# Designing a nanobody against an autophagy-related protein

The target is a eukaryotic autophagy-related protein: MAKISFKMEHPLERRQAEAARIREKYPDRIPVIVERAEKSDIPDIDKKKYLVPADLTVGQFVYVVRKRIKLTPEKAIFIFIKNILPPTAAMMSAIYEENKDEDGFLYMTYSGENTFGSLIM

The starting nanobody is: EVQLVESGGGLVQPGGSLTLSCAASGFTFSSSDLAWYRQAPGKKRELVAGIDPDGESDYMDSVKGRFTISRDNAKNSVYLQMNSLRAEDTAVYYCATDTLESGLIIIVWGQGTLVTVSS

Co-folded model of the target and the binder:
């Protein structure tokens, strides 16, 4: 695999310091890391770090990700948190409180396939 | 610092028209996605229309054919032309963008402008 995840590239202490700094400067925002699922053929994202308003919904954030990767309207995108597809109407603030990592970031993975971890043999 | 300032809201009768404007500063406007959102009393904020740097636009179904989003990169401004207005279009309308700051994509809203559609 050629791609290095954000967690593999950055040690925990540095991720924690960065998240803390972001939260201090932008207390009304949610720090999010967005990465492509392994072996998905959907376009890769050029920027992984996002700062979202607390009152943005998951579905509204999916729209932002679609535009960032320039996904055509007919192609599907699915965004997962801890391998689970969250409700699109959920508030990002609620998702963050329930699912934030120990480093202070919320991690999301996107794929063109609805079944995370599905085996194709 | 990123700033978005909406204007052009007001009171209008059903079937009327309004043009909303959003003046932007503090970021590279010509390479940014712009959008309009709205929030009616007691409801969650919803996407109304979006426009990318290439001029491709999207609309929510209930406004298709009535609303037009446009951008003027020379004036760092995005517009929402609203025609055939209905009572259900009553909301505070927010201009939004995503911008890059120190490797971080920041999603920003303006303060909003109130549109009231009432007889």
């Amino acid at each position: 695999m050629a791609k290095i995840s954000f967690k593999m590239e950055h040690p925990l202490e540095r991720r924690q310091a960065e998240a803390a700094r972001i939260r201090e400067k932008y207390p009304d925002r949610i720090p999010v890391i967005v990465e492509r699922a392994e072996k998905s053929d959907i376009p890769d994202i050029d920027k992984k770090k996002y700062l979202v308003p607390a009152d943005l919904t998951v579905g509204q954030f999916v729209y932002v990700v679609r535009k960032r990767i320039k996904l055509t309207p007919e192609k599907a995108i699915f965004i997962f948190i801890k391998n689970i597809l969250p409700p699109t109407a959920a508030m990002m603030s609620a998702i963050y409180e329930e699912n934030k990592d120990e480093d202070g970031f919320l991690y999301m993975t996107y794929s063109g396939e609805n079944t995370f971890g599905s085996l194709i043999m | 610092e990123v700033q978005l300032v909406e204007s052009g809201g007001g009171l209008v009768q059903p079937g009327g028209s309004l043009t909303l404007s959003c003046a932007a500063s503090g970021f590279t406007f010509s390479s940014s996605d712009l959008a309009w959102y709205r929030q009616a009393p007691g409801k969650k904020r919803e996407l109304v229309a979006g426009i990318d740097p290439d001029g491709e636009s999207d609309y929510m179904d209930s406004v298709k054919g009535r609303f037009t989003i446009s951008r003027d990169n020379a004036k760092n401004s995005v517009y929402l032309q609203m025609n055939s207005l209905r009572a259900e279009d009553t909301a505070v309308y927010y201009c939004a963008t995503d911008t890059l700051e120190s490797g971080l994509i920041i999603i920003v809203w303006g303060q909003g402008t109130l549109v009231t559609v009432s007889s």

All structures and binding effects described here are computed rather than measured.

## The CDR3 strand and its neighbours

The first mutant combines D52N in CDR2 with L104D and I105P in CDR3 (numbering is sequential along each chain). Binder D52 forms a salt bridge with target K67, and L104 rests against target I22, K49, Y50 and L51. Binder I105 touches target K47 and Y50 while its backbone pairs, strand to strand, with K49 and L51. The mutant is far less likely to bind, by the model, and has no reliable pose. Burying a charge and disrupting the strand are both plausible causes.

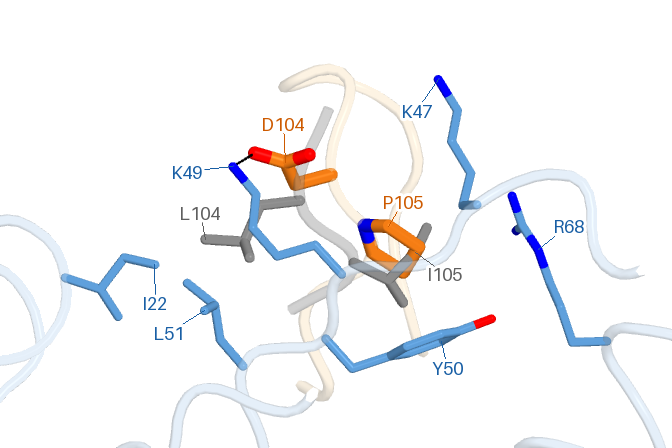
Binder mutations I105P and L104D, with old side chains in gray, new ones in orange, and target residues including I22, K49, Y50 and L51 in blue. Each close-up shows one of several predicted models, with close polar atoms joined by dashes; the description keeps to bonds found in a majority of the models.

Again from the start, I105E changes the same strand residue, and I107F replaces a side chain lying against target V52, P53, F61 and V64. The pair comes out far behind in the prediction. No dependable complex emerges, so we can only suspect that the ring fits poorly or that glutamate is unsuitable beside target Y50.

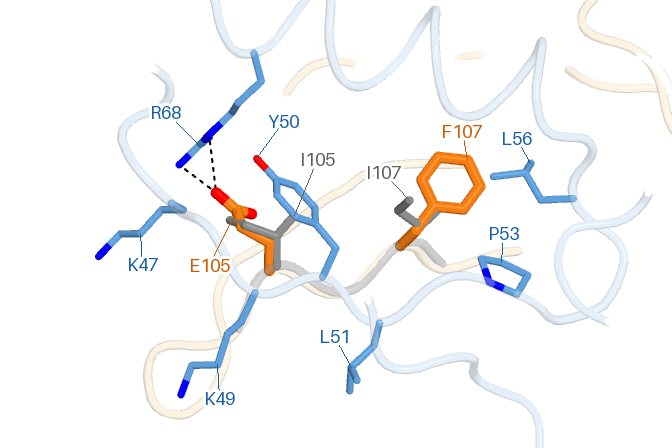
I107F and I105E near target K47, K49, Y50, L51, P53 and L56.

The next mutant carries D33R, S102G and I106K. Binder D33 grazes target K67, S102 grazes target K49, and I106 leans on target Y26 and L51. The combination is computed to be strongly unfavorable, and the binder cannot be placed with confidence. Adding positive charges opposite a surface rich in lysine and arginine may be responsible.

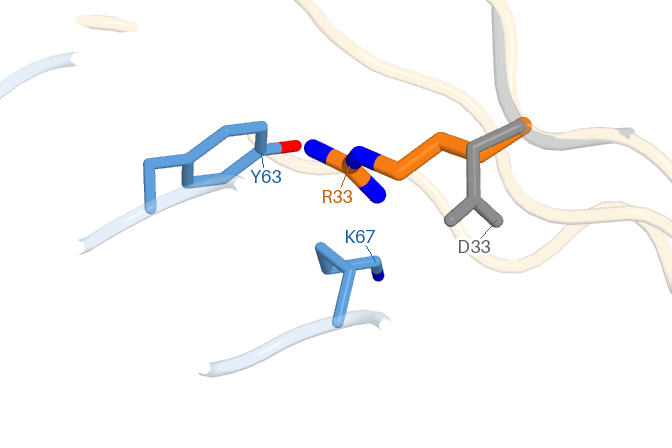
D33R, laid onto the earlier design's pose, beside target Y63 and K67.

L104W alone enlarges the side chain that meets target I22, K49, Y50 and L51. It is predicted to be advantageous and becomes the best design so far. Tryptophan keeps those contacts, reaches target P31 and F105, and donates a hydrogen bond to target E18. The indole probably fills this largely hydrophobic pocket more completely, outweighing the loss of binder E101's bonds to target K25 and Y26.

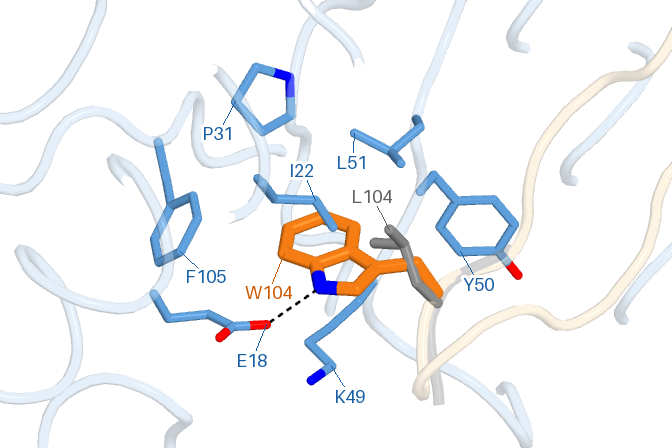
L104W among target E18, I22, P31, K49, Y50, L51 and F105.

On that background come L100K, I105V and I107L. Binder L100 touches target K47, I105 touches target K47 and Y50, and I107 now sits against target P53 and V64. This mutant is inferior by the score. V105 preserves the strand contacts and L107 still occupies the hydrophobic patch, but K100 lands near target R68. Repulsion is a reasonable suspect, although the altered shapes may also matter.

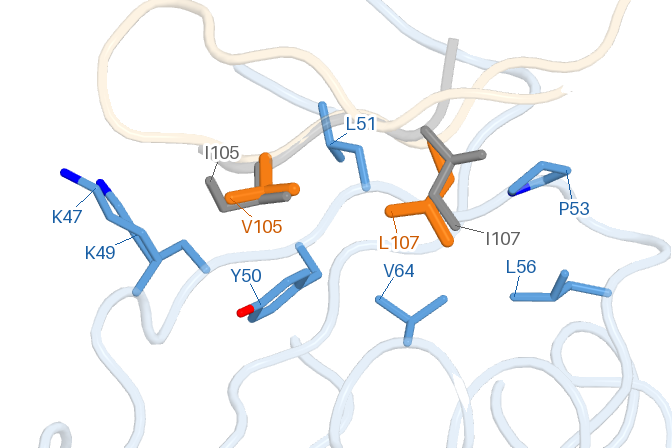
I107L and I105V with target K47, Y50, L51, P53 and V64.

I105P by itself alters the residue whose backbone hydrogen-bonds to target K49 and L51. It is predicted to be severely damaging, leaving no trustworthy pose. Proline has no amide hydrogen to donate, and its ring restricts the backbone, so it probably breaks the strand pairing. That could be enough to explain the first mutant too.

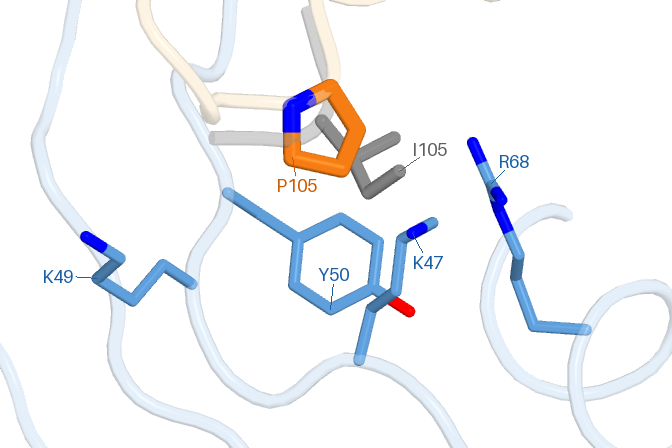
I105P beside target K47, K49, Y50 and R68.

W104R replaces the indole that spans the target pocket from E18 to F105. The mutant falls behind in the prediction, so tryptophan stays. Arginine forms a salt bridge with target E18, but it approaches target R21 and K49 and gives up P31, Y50 and F105. An ion pair amid like charges seems a poor exchange for broad packing.

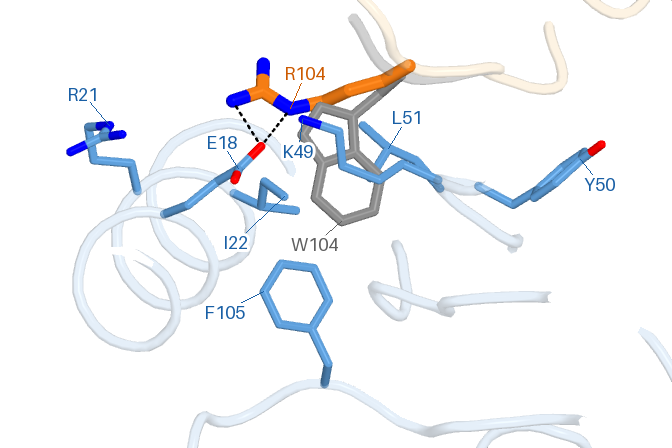
W104R among target E18, R21, I22, K49, L51 and F105.

## The basic surface from target K47 to K70

D33N, P53T and I105N change all three CDRs. Binder D33 lies against target K67, binder P53 has no lasting contact, and I105 touches target K47 and Y50. The mutant comes out ahead in the prediction, and all three mutations are carried forward. N33 hydrogen-bonds to the backbone of target K67. T53 hydrogen-bonds to target K70, which also gains a salt bridge from binder D54. N105 keeps the strand pairing and adds a bond to the backbone of target K49. Polar groups appear to suit this surface, though no single mutation can take the credit.

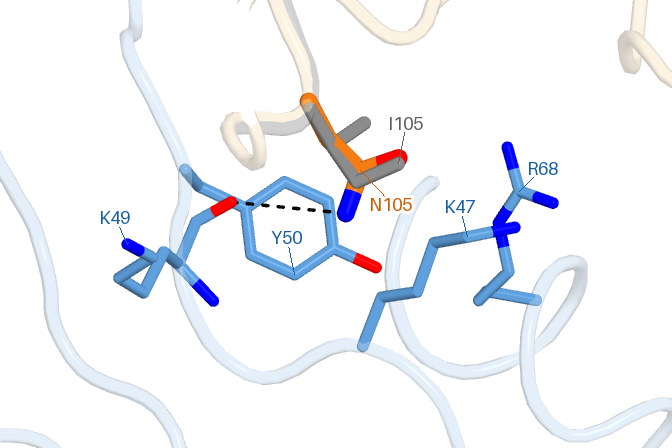
I105N beside target K47, K49, Y50 and R68.

Consider I51M with D98I. Binder I51 only brushes target Y63, whereas D98 forms a salt bridge with target R68. By the model, this mutant is less likely to bind than the best design so far. M51 makes no steady contact, and I98 rests on target V64. The likeliest cost is the salt bridge, which a hydrocarbon side chain cannot supply.

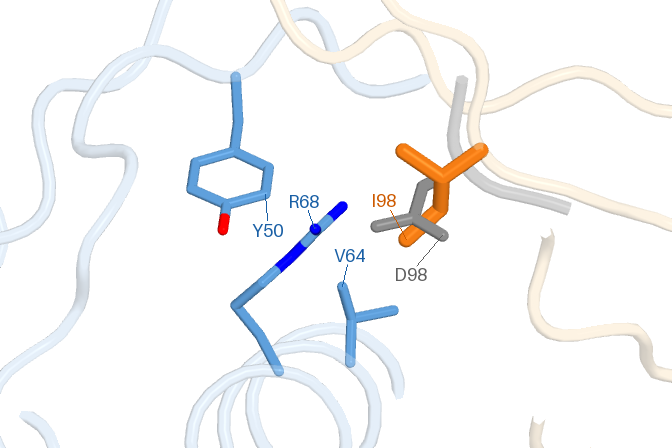
D98I near target Y50, V64 and R68.

T53A, L100R and N105S replace residues that, respectively, hydrogen-bond to target K70, touch K47, and bond to the backbone of K49 and L51. Together they are predicted to be tolerated, with essentially no change, and are not kept. A53 loses its contact and R100 sits beside the like charge of target K47, while S105 maintains the strand pairing. The backbone bonds may matter more than these side chains, unless opposing effects cancel.

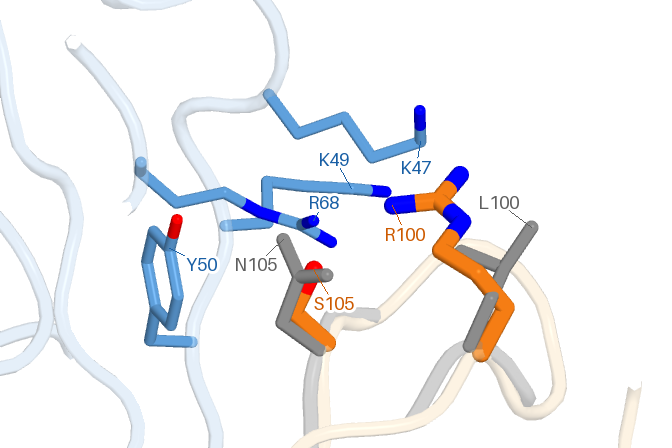
N105S and L100R with target K47, K49, Y50 and R68.

G103D adds a side chain where glycine merely skims target K49. The change is computed to be favorable and joins the best design so far. D103 lies against target K49 and forms salt bridges with both K47 and K49. Charge complementarity is the natural explanation, since the carboxylate meets lysines that glycine could not pair with.

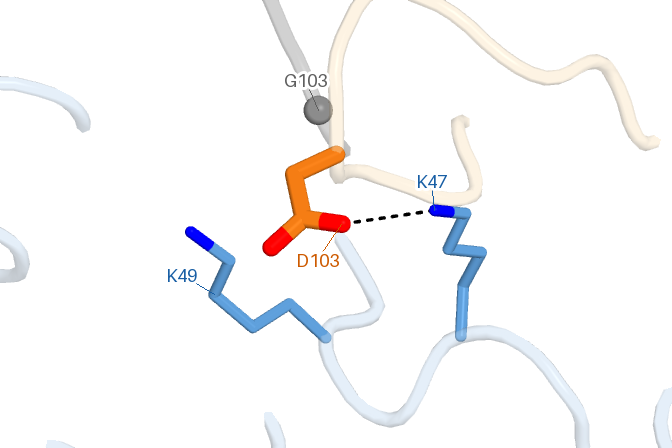
G103D with target K47 and K49.

Next, D98Q, T99V and W104I are made together. Binder D98 touches target V64 and pairs with R68, T99 grazes that same arginine, and W104 fills its pocket. By the score, the result is inferior. Q98 retains only faint contacts, V99 has no steady partner, and I104 no longer reaches target E18, P31, Y50 or F105. Either the lost charge or the underfilled pocket could account for it.

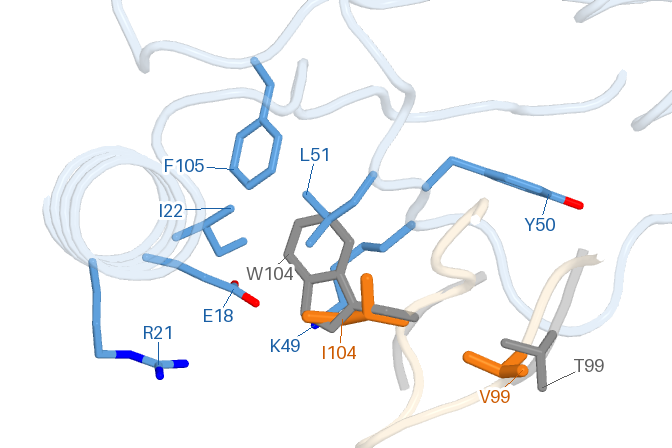
W104I and T99V, with target E18, I22, K49, Y50, L51 and F105.

## CDR1 and the target helix around K67

N33D restores the starting aspartate, accompanied by G50V. Here binder N33 lightly touches target K67 and R68, and G50 lightly touches target Y63. The mutant lands far behind in the prediction. V50 presses on target K67, binder D58 loses its salt bridge to that lysine, and framework Y37 and R45 lose their contacts with target Q60. Valine may be displacing the helix from the framework, but its effect cannot be separated from the reversion.

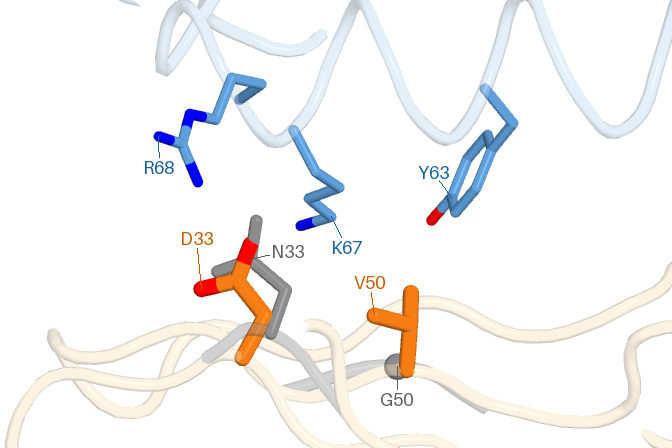
N33D and G50V facing target Y63, K67 and R68.

N33Q alone lengthens the amide side chain next to target K67 and R68 by one methylene. This is computed to be highly unfavorable. Q33 hydrogen-bonds to the backbone of target V64 and lies against K67, while binder L100 and D103 lose hold of target K47. The local contacts do not explain so large a penalty, though the longer side chain may shift how the binder sits.

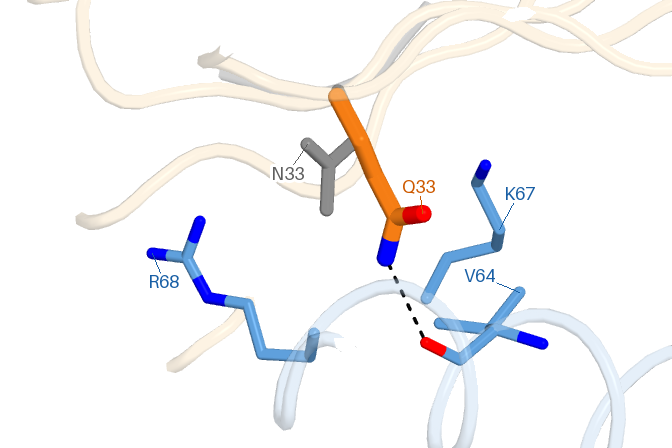
N33Q beside target V64, K67 and R68.

S31P, N33G and W104F alter two CDR1 residues in glancing contact with the target helix near R68, along with the tryptophan in the pocket. The model makes this mutant much less likely to bind. Binder P31 still grazes target R68, G33 loses contact, and F104 keeps most of the pocket but misses target P31 and the hydrogen bond to E18. The smaller ring may contribute, as may a CDR1 reshaped by proline and glycine.

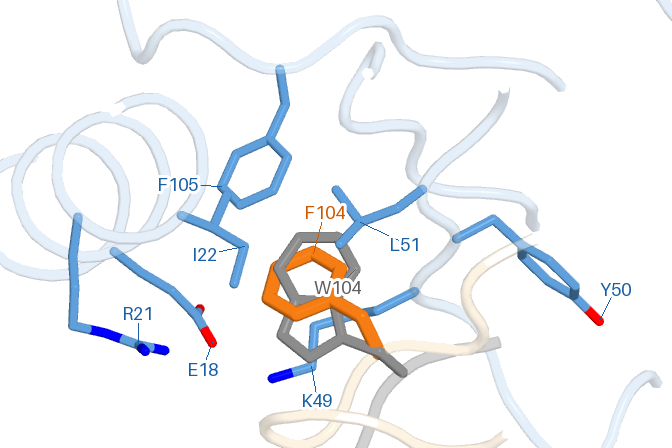
W104F among target E18, I22, K49, Y50, L51 and F105.

## CDR3 along the target surface from Y26 to V64

E101V and I106V change peripheral residues: binder E101 just reaches target Y26, and I106 just reaches target R29 and L51. The pair is superior by the score and is carried forward. V101 has no stable contact, and V106 remains marginal. Elsewhere, binder N33 and D52 regain bonds to target K67 and binder K44 bonds to target A89, while D103 loses its bridge to target K47 and W104 its hydrogen bond to target E18. Contacts at the mutated positions do not explain the gain.

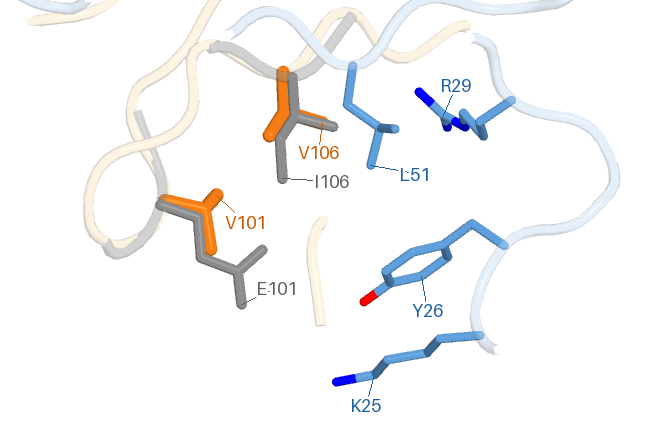
I106V and E101V near target K25, Y26, R29 and L51.

T99Q and I107V come next. Binder T99 brushes target R68, while I107 nestles among target Y50, V52, P53, F61 and V64. The combination is predicted to be damaging. Q99 finds no regular partner. V107 keeps the backbone bonds to target R29 and L51, but its side chain reaches only V52 and P53. Valine probably underfills this second pocket, although T99Q may share the blame.

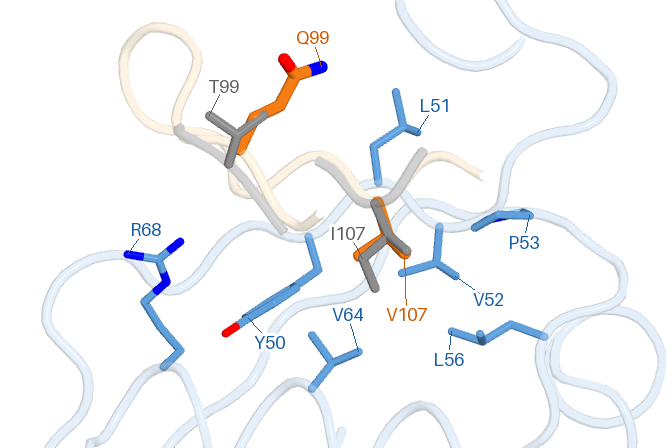
I107V and T99Q with target Y50, V52, P53, V64 and R68.

I107W alone puts a large ring in place of the isoleucine touching target Y50, V52, P53, F61 and V64. It comes out far behind the best design so far in the prediction. The backbone bonds survive, and W107 lies on target P53, L56 and V64, but loses Y50, V52 and F61. The indole seems too bulky to settle where isoleucine does.

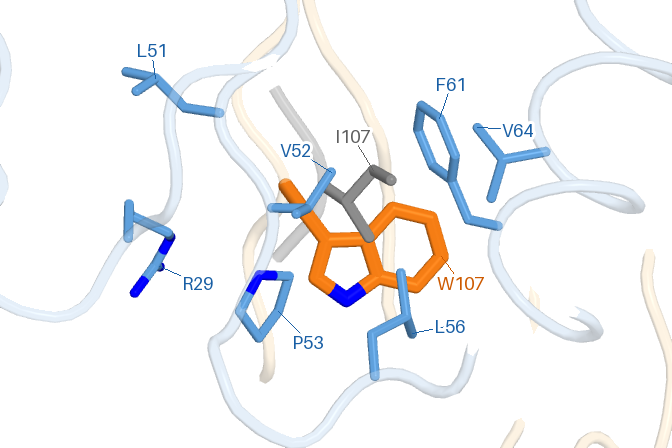
I107W among target V52, P53, L56, F61 and V64.

## The interface as a whole

The overall best design carries D33N, P53T, E101V, G103D, L104W, I105N and I106V. By the model, it is far more likely to bind than the start, and its interface is predicted with confidence.

Its sequence is: EVQLVESGGGLVQPGGSLTLSCAASGFTFSSSNLAWYRQAPGKKRELVAGIDTDGESDYMDSVKGRFTISRDNAKNSVYLQMNSLRAEDTAVYYCATDTLVSDWNVIVWGQGTLVTVSS

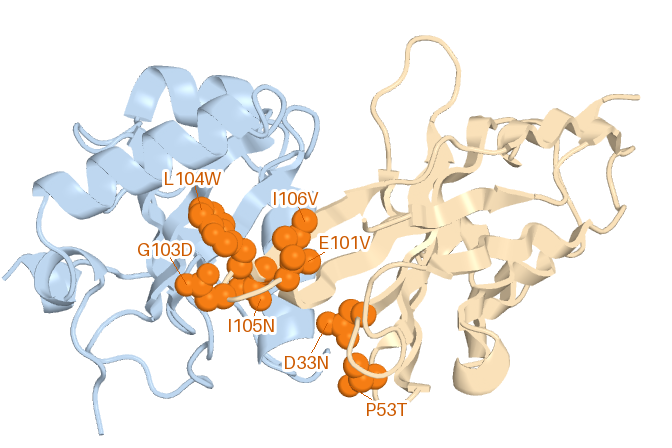
The whole final complex, with the target in pale blue, the binder in pale orange, and side chains that differ from the start as orange spheres.

The predictions favor a CDR3 strand paired with target K49 and L51, anchored in two differently shaped pockets. Binder position 104 does best with tryptophan, which reaches target P31 and F105. Position 107 does best with isoleucine, although only tryptophan was compared with it in isolation. Between them, position 105 needs a backbone able to pair, and isoleucine, asparagine and serine all appear compatible.

Around this core, the predictions favor acidic and small polar groups facing the target's positive charges: binder D103 at K49, D98 at R68, N33, D52 and D58 at K67, and T53 and D54 at K70. The unmutated framework residues Y37, R45, L47 and W109 extend the interface over target P53, D55, L56, Q60 and Y63.

Single mutations argue against proline at binder position 105, arginine at 104, tryptophan at 107 and glutamine at 33. Less directly, the combined mutants advise against shrinking either anchor, removing the charge at 98, or adding bulk at 50.